# Mutating an antibody Fv against a phage tail assembly chaperone

A tryptophan, flanked by a histidine and a threonine, is the most distinctive residue of this site on the phage tail assembly chaperone protein (E, or 41 or 14) from Aureimonas phyllosphaerae. The site also includes a leucine and isoleucine patch, a short strand and an acidic loop.

Target sequence: MRIDFTRTLQSINGVPLALEVNEDGTVKTPATLGSVATTAVMAPRVVNGETQAASGPEALRALSLSLRIYEATEPLEITAEDVVYLKERIAEHWTLPIVVGRAWQMLEGA

Starting antibody Fv: VH: QVQLVQSGAEVKKPGASVKVSCKASGYNFANYWMHWVRQAPGQGLEWIGKIKPGNGETHFNQKFEDRATLTVDRSTSTVYMELSSLRSEDTAVYYCAKITLLEPDYWGQGTTVTVSS VL: DIQMTQSPSSLSASVGDRVTITCRTSGNKSVVIAWYQQKPGKAPKLLIYNTDELADAVPSRFSGSGSGTDYTLTISSLQPEDFATYYCQHYGSKRVTFGGGTKVEIK

Here is the predicted structure of the unmutated complex.
């Protein structure tokens, strides 16, 4: 599947979601599918309020995928298995429906 | 489930110091700013400052910079706010809060600090 | 630091009224705004984030809008549980700034 990780996530009304702001409160970094996905896979997992250590294989998978996403300026070819992985990690890390819903739409080709 | 539980009410005399604790649970404590906000009786919300527990970085409202200290005990997931040289104007409810751009907010229950002769 | 001017400071309204609260910033560019509701003896509750997004479990009668220096919170049909004090909040990378508050009272 070819996925454009540079797409910005937007509110219901089409306002870009802000991931970071400048000191004056203007948007520094809009949330993109790439930034939302890489933040999620690189975050420690939390189960029952406790941080879980990543296995070596999982850490390598997360880093390798994040580096490919970070470097992509064009739609990136990713496997169906990696799409499922990204969707799961995004839903685990992000709790706001607008963030998870927009990211899942994009990962499903909308 | 995110929880922020604060220490109990304090009564202090002018010139003293107060140290309020905020124990966090249910999230990655090191990675998120903890904010402190106060509210004097009948007044609005006033931001005091914030600390990032993972590296100890702090930022303060200039009004409090000389009197406020924020510290962390990572072993207990607890942030402390200390306000020195107390005045009667410092009588307020003090809140800790996890405030983020694209994640839910969580607020402590508040700690009443009364400064009186 | 960004100044936040919130108006009105108080208002009286009846159940069913449309209520509009305004927050003006001291800058000249669009910024990211949140809105909070606070009832007596309680911590503030987030209503709106990212200028116009409803927070979790917030009724759809609340809406946020604005750009540049002018931002609004609108309650389309005021309910008995909406009598509270409302605050706008500006996010900056080093601090947040609250507006002065608007107390919404029963008429």
């Amino acid at each position: 599947m070819r996925i454009d990780f540079t797409r910005t996530l937007q509110s219901i009304n089409g306002v870009p979601l802000a991931l970071e702001v400048n000191e004056d409160g203007t948007v520094k970094t809009p949330a993109t599918l790439g930034s939302v996905a890489t933040t999620a896979v690189m975050a420690p997992r939390v189960v029952n309020g406790e941080t879980q250590a990543a296995s070596g294989p999982e850490a390598l998978r997360a880093l390798s995928l994040s580096l490919r996403i970070y470097e992509a300026t064009e739609p990136l070819e990713i496997t169906a298995e990696d799409v499922v992985y990204l969707k799961e990690r995004i839903a685990e890390h992000w709790t706001l429906p607008i963030v998870v819903g927009r990211a899942w739409q994009m990962l499903e080709g909308a | 489930q995110v929880q922020l539980v604060q220490s109990g009410a304090e009564v202090k005399k002018p010139g003293a110091s107060v140290k309020v604790s905020c124990k966090a649970s249910g999230y990655n404590f090191a990675n998120y700013w903890m904010h402190w906000v106060r509210q004097a009786p009948g007044q609005g919300l006033e931001w005091i400052g914030k600390i990032k527990p993972g590296n100890g970085e702090t930022h303060f409202n200039q009004k409090f910079e000389d009197r406020a200290t924020l510290t962390v005990d990572r072993s207990t997931s607890t942030v402390y706010m200390e306000l020195s040289s107390l005045r009667s104007e410092d009588t307020a409810v003090y809140y800790c809060a996890k405030i983020t751009l694209l994640e839910p907010d969580y607020w402590g229950q508040g700690t009443t600090v009364t400064v009186s002769s | 630091d960004i100044q936040m001017t919130q108006s009105p400071s108080s208002l009286s309204a009846s159940v069913g009224d449309r209520v509009t609260i305004t927050c003006r910033t001291s800058g000249n560019k669009s910024v990211v705004i949140a809105w909070y509701q606070q009832k007596p003896g309680k911590a503030p509750k987030l209503l709106i984030y990212n200028t116009d997004e409803l927070a979790d479990a917030v009724p759809s009668r609340f809406s946020g809008s604005g750009s540049g220096t002018d931002y609004t919170l609108t309650i389309s049909s005021l309910q008995p549980e909406d009598f509270a004090t409302y605050y706008c909040q500006h996010y900056g990378s080093k601090r947040v700034t609250f507006g002065g508050g608007t107390k919404v009272e029963i008429k």

Binder residues are marked HC (heavy chain) or LC (light chain) and numbered sequentially along each chain; unmarked residues belong to the target. Each design is compared with the parent sequence, the best one up to that point. All structures and binding outcomes here are computational predictions, with no measurement behind them.

1. What does LC D52S/S93G do, given that LC Asp52 hydrogen-bonds to Ser11 and touches Val15, while LC Ser93 bonds to the backbone of Asn22 and Glu23? The design comes out far behind in the prediction. It cannot be placed reliably on the target, so its contacts are unknown. A shorter side chain may miss Ser11, and glycine may loosen its loop, but the effects cannot be separated.

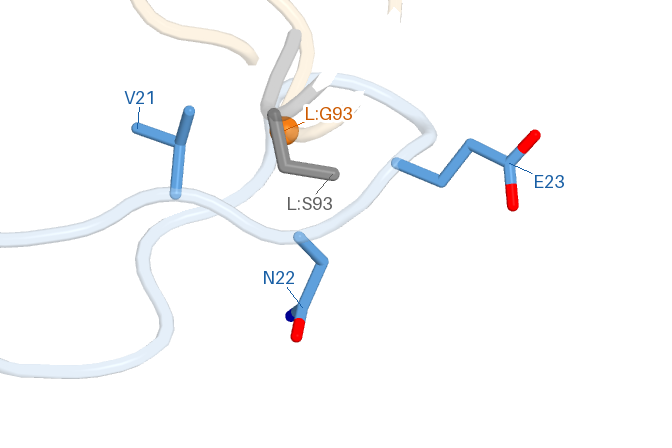
LC S93G beside Val21, Asn22 and Glu23, with the old side chain gray, the new one orange and target residues blue. Each close-up shows one of several predicted models, with close polar atoms joined by dashes; a bond that most other predictions lack is treated as absent in the text.

2. HC Leu101 rests on Glu20 and Val21, and HC Leu102 on Leu17, Ala18 and Leu19. How does HC L101H/L102T fare? It is far inferior by the score, and no dependable complex emerges. These polar replacements probably cover the largely nonpolar stretch less well than leucines do.

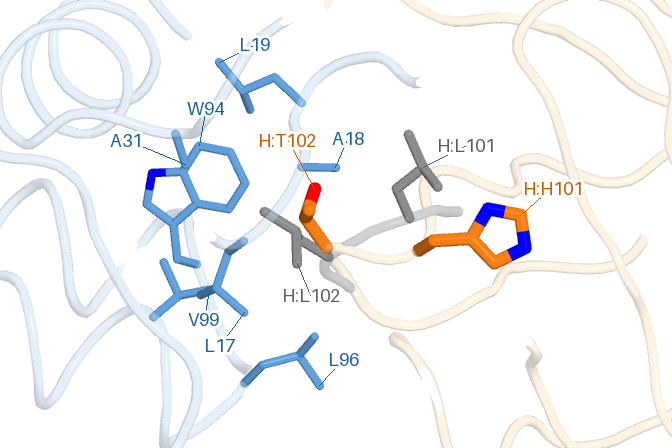
HC L101H/L102T with Leu17, Ala18, Leu19 and Trp94.

3. LC Tyr49, a framework residue, lies against Leu96 and Ile98. What follows when LC Y49F removes its hydroxyl? The mutation is predicted to be helpful and enters the parent sequence. LC Phe49 keeps the same partners, while HC Pro104 loses touch with Thr95. No new contact explains the gain, though a wholly nonpolar ring may suit this greasy patch better.

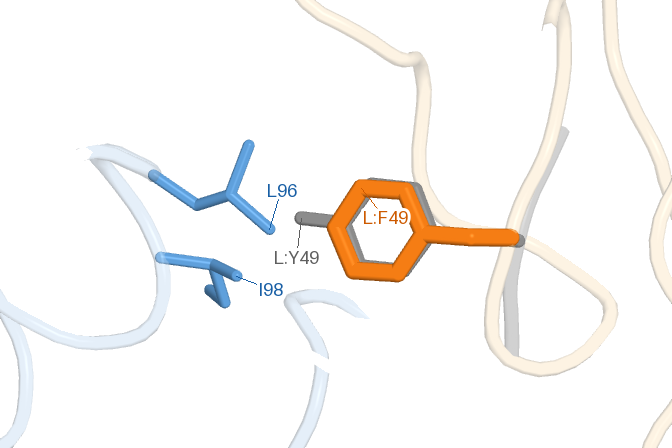
LC Y49F next to Leu96 and Ile98.

4. What happens with LC F49V/S93A, which replaces the ring on Leu96 and Ile98 and the serine bonded to Asn22 and Glu23? The pair is predicted to be harmless but no real gain, so the parent sequence stands. LC Val49 reaches only Leu96. LC Ala93 loses the bond to Glu23 but touches that residue and keeps the backbone bond to Asn22, which needs no hydroxyl. Both positions appear to tolerate a small nonpolar side chain.

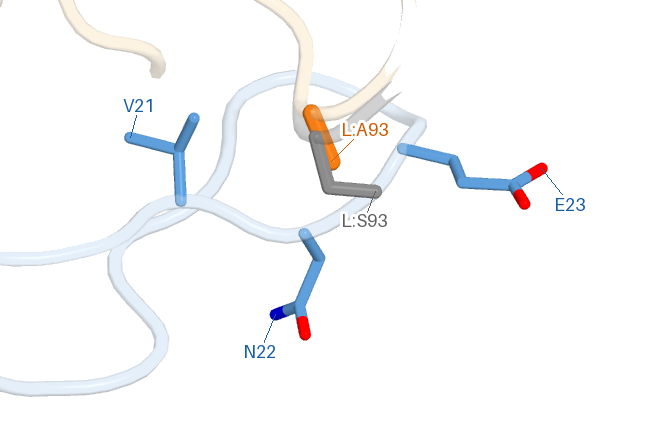
LC S93A alongside Val21, Asn22 and Glu23.

5. LC Asn50 hydrogen-bonds to the backbone of Pro16 and Ala18 and contacts Leu17, whereas LC Tyr91 only grazes Val21 and Gly25. Where does LC N50R/Y91F land? It falls far behind in the prediction, without a trustworthy placement. Arginine is the likelier cause, being long for a position so close to the target backbone, but it is not tested alone.

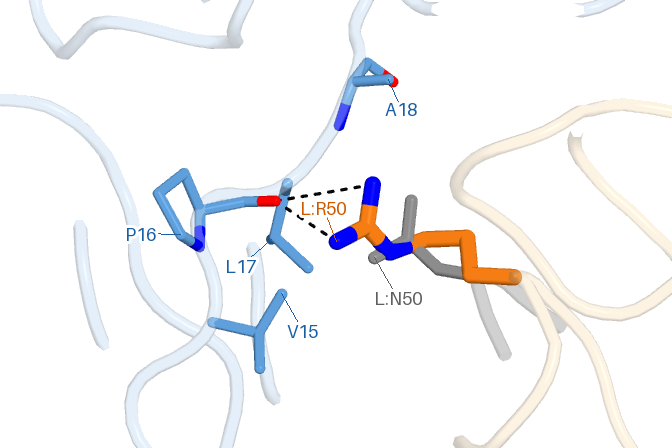
LC N50R with Val15, Pro16, Leu17 and Ala18.

6. How does HC L102K with LC F49I compare, changing the leucine on Leu17, Ala18 and Leu19 and the ring on Leu96 and Ile98? The combination is predicted to be very harmful, and its binding geometry is uncertain. Since valine is tolerated at LC position 49 in design 4, suspicion falls on the lysine, which would bring a charge into nonpolar surroundings.

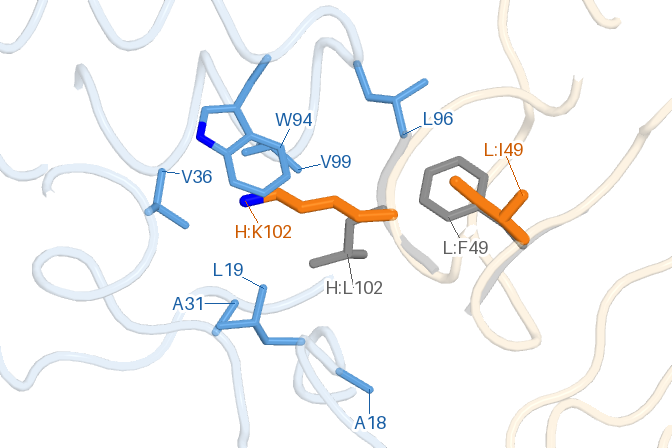
HC L102K and LC F49I overlaid on the parent sequence's pose, with Ala18, Leu19, Trp94 and Leu96.

7. HC Asn28 brushes Pro44 and Thr51, and LC Asn50 bonds to the backbone of Pro16 and Ala18. What comes of HC N28R with LC N50G? By the score, the design is far inferior. HC Arg28 settles against Pro44, but LC Gly50 makes no lasting contact and LC Asp52 leaves Val15. Losing the asparagine's hydrogen bonds probably outweighs anything gained at the rim.

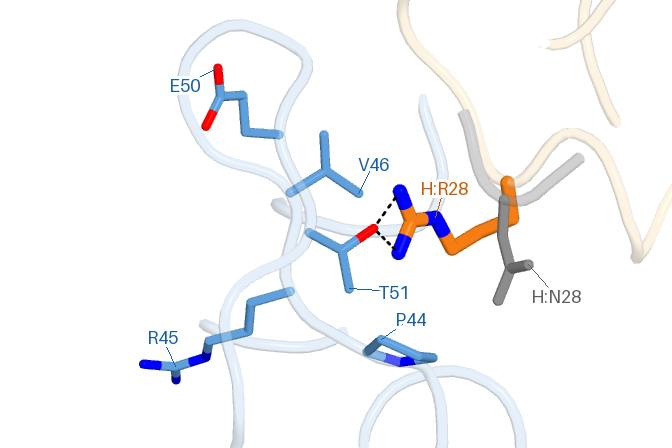
HC N28R near Pro44, Val46 and Thr51.

8. LC Glu53 lies against Ser11 and Ile98 and hydrogen-bonds to the Ile12 backbone. What is the effect of LC E53H alone? It is predicted to be very harmful. No reliable complex is available to inspect, but a rigid imidazole plausibly cannot reproduce the reach and bonding of glutamate's carboxylate.

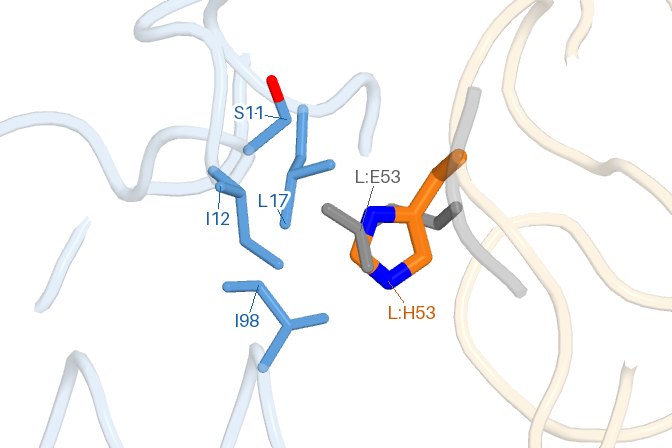
LC E53H among Ser11, Ile12, Leu17 and Ile98.

9. HC Asn31 has no stable target contact, and HC Pro104 sits on Leu96. How does HC N31G/P104R perform? It comes out ahead in the prediction, and both mutations are carried forward. HC Arg104 keeps Leu96 and hydrogen-bonds to Thr95, HC Leu102 gains Trp94, and HC Gly31 stays out of contact. Arginine's long stem and polar tip may suit this mixed surface, although the glycine could contribute indirectly.

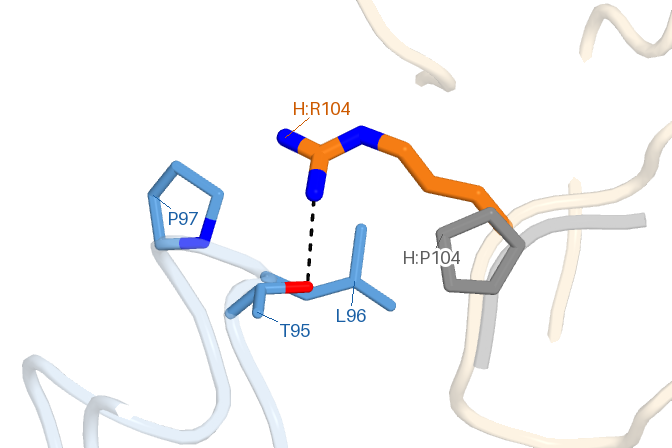
HC P104R beside Thr95, Leu96 and Pro97.

10. What about HC L101Y with LC G92E, where the leucine covers Glu20 and Val21 and the glycine skims Val21, Asn22, Glu23 and Gly25? This design is far inferior by the score and finds no convincing position on the target. Glutamate may crowd the acidic loop and be repelled by it, or tyrosine may be too bulky for the strand.

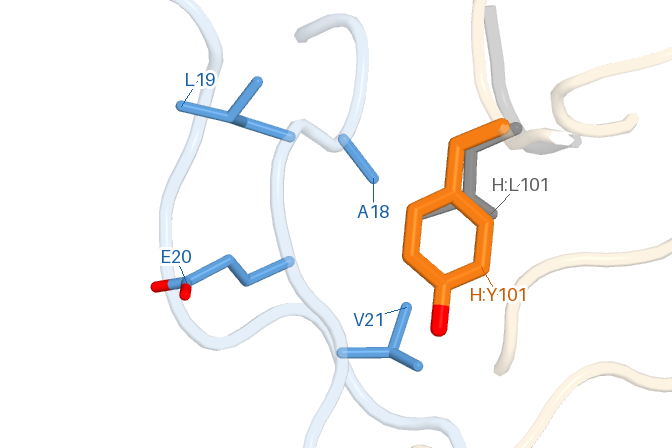
HC L101Y with Ala18, Leu19, Glu20 and Val21.

11. LC Glu53 bonds to the Ile12 backbone, and LC Lys94 forms a salt bridge with Glu23. What does LC E53F/K94H yield? The prediction puts it far behind. LC Phe53 spreads over Gln10, Ser11, Leu17 and Ile98 without bonding to Ile12, and LC His94 trades the salt bridge for a hydrogen bond. LC Asn50 and HC Arg104 also lose their bonds to Pro16 and Thr95, respectively. Broader packing apparently cannot repay these polar losses.

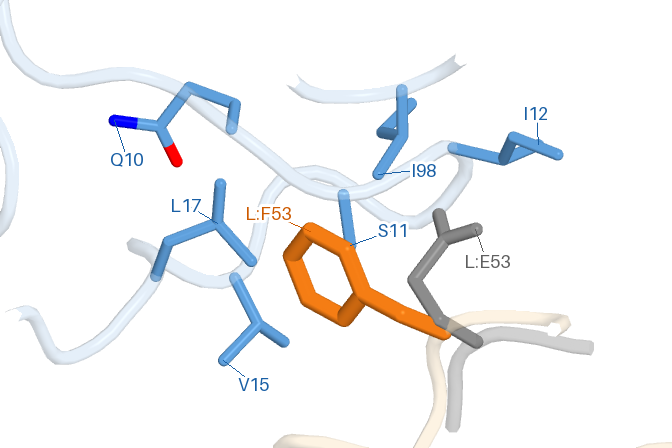
LC E53F amid Gln10, Ser11, Ile12, Leu17 and Ile98.

12. HC Asn28 lightly touches Pro44, Val46 and Thr51, much as LC Gly92 does the acidic loop. How does HC N28M with LC G92T turn out? The pair is predicted to be very harmful. HC Met28 meets Pro44 and Val46, and LC Thr92 meets Glu23 and Gly25, yet LC Val32 and LC His90 lose their bonds to the backbone of Gly25 and Asp24. A side chain in place of the glycine probably wedges the loop away.

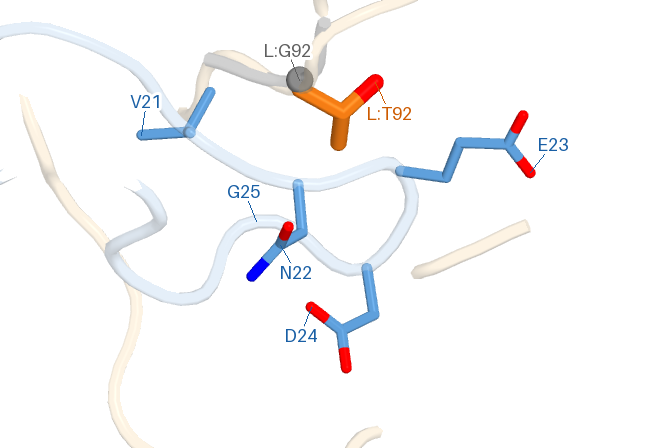
LC G92T with the target segment from Val21 to Gly25.

13. HC Glu103 leans on Trp94, while LC Ala55 makes no persistent contact. What results from HC E103M with LC A55E? The design is superior by the score and becomes the parent sequence. HC Met103 contacts both His93 and Trp94, LC Glu55 just reaches Leu96, and LC Asp56 now meets Pro97. Methionine's flexible, nonpolar chain is a plausible match for aromatic rings, though neither mutation is tested separately.

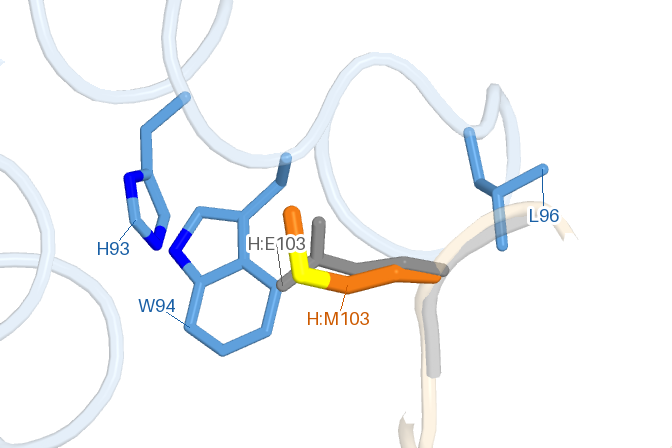
HC E103M next to His93, Trp94 and Leu96.

14. HC Tyr27 grazes Val46, Gly49 and Thr51, and LC Glu53 engages Ser11, Ile12 and Ile98. Where does HC Y27E with LC E53D stand? It comes out far behind in the prediction. HC Glu27 remains marginal, LC Asp53 retains only Ser11, and neighboring LC Asp52 loses its hydrogen bonds to Ser11 and Asn13. Aspartate preserves the charge but is a carbon shorter, which suggests that reach matters here.

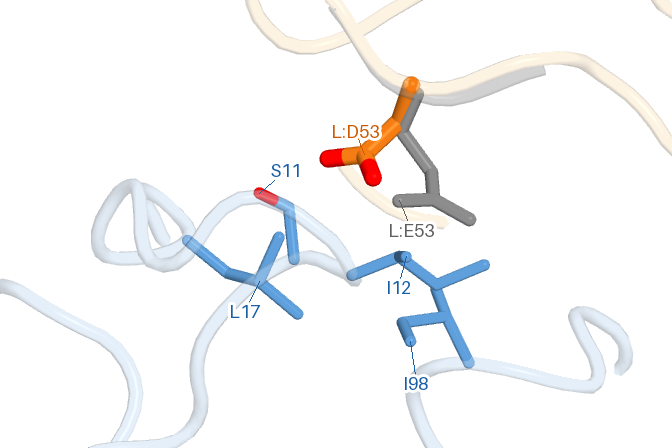
LC E53D with Ser11, Ile12, Leu17 and Ile98.

15. What does LC F49W/D56N do to a parent sequence with LC Phe49 on Leu96 and Ile98 and LC Asp56 on Pro97? It is predicted to be harmful. LC Trp49 adds Leu17 to the ring's partners, while LC Asn56 lets go of Pro97. Either that loss or the strain of fitting a larger ring could be responsible.

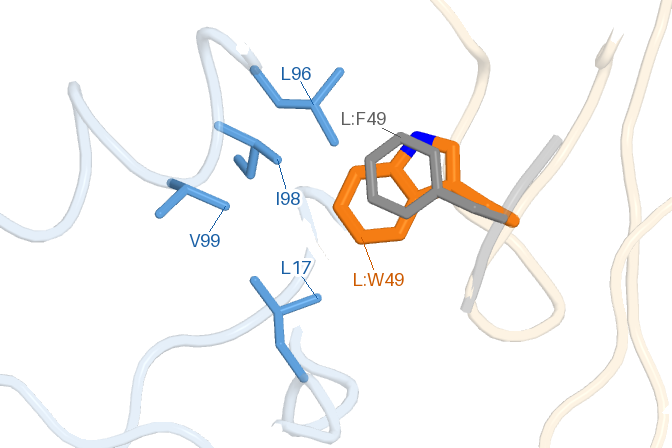
LC F49W near Leu17, Leu96, Ile98 and Val99.

16. In the current parent sequence, HC Arg104 simply rests on Leu96, and LC Asn50 still bonds to Pro16 and Ala18. How does HC R104I with LC N50D compare? It is inferior by the score. HC Ile104 touches Thr95 and Leu96. LC Asp50 keeps Leu17 and the Ala18 bond but loses Pro16, and LC Asp52 parts from Ser11 and Val15. A likely factor is that aspartate lacks the amide group with which asparagine can donate a hydrogen bond to a backbone carbonyl.

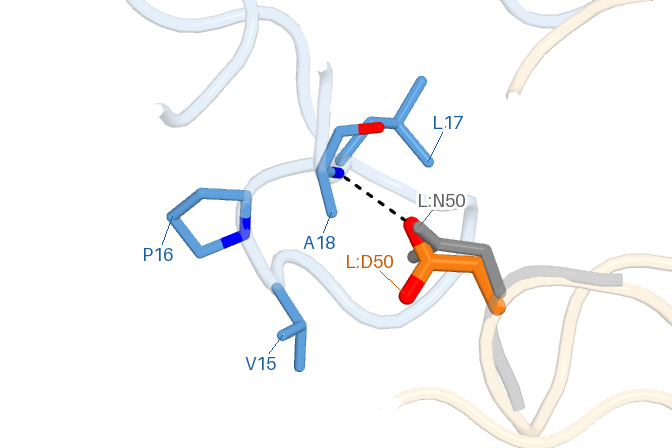
LC N50D beside Val15, Pro16, Leu17 and Ala18.

17. HC Leu102 nestles among Leu17, Ala18, Leu19 and Trp94, and LC Ser93 bonds to Asn22 and Glu23. What follows from HC L102N/LC S93K? The prediction leaves it far behind. HC Asn102 bonds to the Ala18 backbone but gives up the leucine's packing, and HC Leu101 slips off Glu20 and Val21. LC Lys93 keeps the Asn22 bond but approaches the target's Lys28. Lost nonpolar burial and charge repulsion may both contribute.

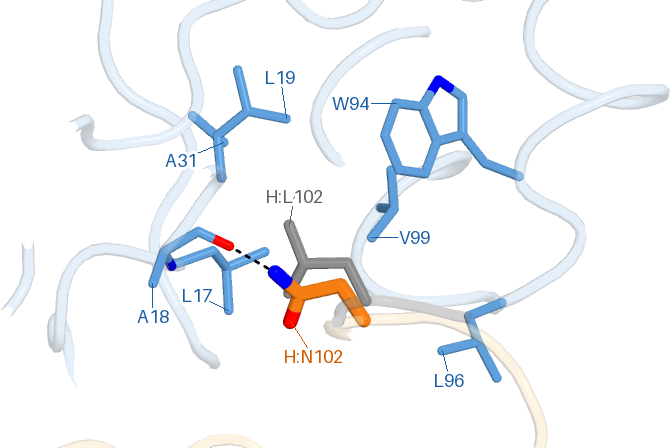
HC L102N among Leu17, Ala18, Leu19 and Trp94.

18. What happens when LC N50W/G92H puts rings in place of the asparagine bonded to Pro16 and Ala18 and the glycine skirting the acidic loop? The result is far inferior by the score. LC Trp50 lies on Leu17 and Ala18 without those bonds, and LC His92 presses on Val21, Asn22 and Glu23. Although new hydrogen bonds form elsewhere, HC Leu102 loses Ala18, Leu19 and Trp94, suggesting that the added bulk shifts the binder.

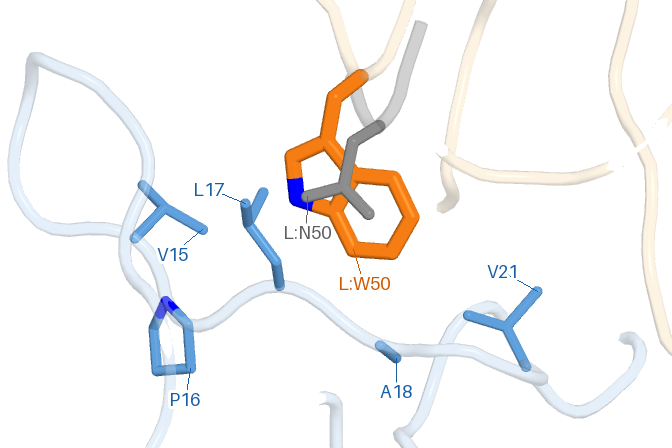
LC N50W with Pro16, Leu17, Ala18 and Val21.

Design 13 is the best overall and comes out far ahead of the starting Fv in the prediction, with a confidently modelled interface. It carries HC N31G/E103M/P104R and LC Y49F/A55E.

Final sequence: VH: QVQLVQSGAEVKKPGASVKVSCKASGYNFAGYWMHWVRQAPGQGLEWIGKIKPGNGETHFNQKFEDRATLTVDRSTSTVYMELSSLRSEDTAVYYCAKITLLMRDYWGQGTTVTVSS VL: DIQMTQSPSSLSASVGDRVTITCRTSGNKSVVIAWYQQKPGKAPKLLIFNTDELEDAVPSRFSGSGSGTDYTLTISSLQPEDFATYYCQHYGSKRVTFGGGTKVEIK

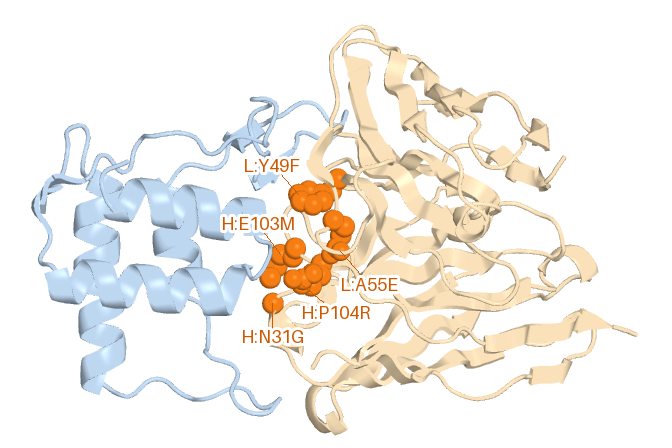
The whole final complex, with the target pale blue, the binder pale orange and side chains that differ from the start as orange spheres.

Against this target, the predictions favor a nonpolar center. HC Leu101 and HC Leu102 cover the stretch from Leu17 to Val21, HC Met103 lies on His93 and Trp94, and LC Phe49 covers Leu96 and Ile98, with HC Arg104 also on Leu96. Of the retained mutations, only LC Y49F is shown to help the score by itself; the others arrive in pairs.

Around that center, the predictions favor polar side chains of the right length and bonding pattern: asparagine at LC 50 for the Pro16 and Ala18 backbone, and glutamate at LC 53 for the Ile12 backbone. The best design also keeps LC Asp52 for Ser11 and Asn13, and LC Lys94 for Glu23. Glycine at LC 92 appears to leave room for the acidic loop to bond with LC Val32 and LC His90.

The changes to avoid, judging mostly from paired mutations, are polar or charged residues at HC 102, a side chain at LC 92, and replacements for LC Asn50 or LC Glu53, even conservative ones. Extra packing is not expected to strengthen binding when it costs hydrogen bonds to the target's backbone.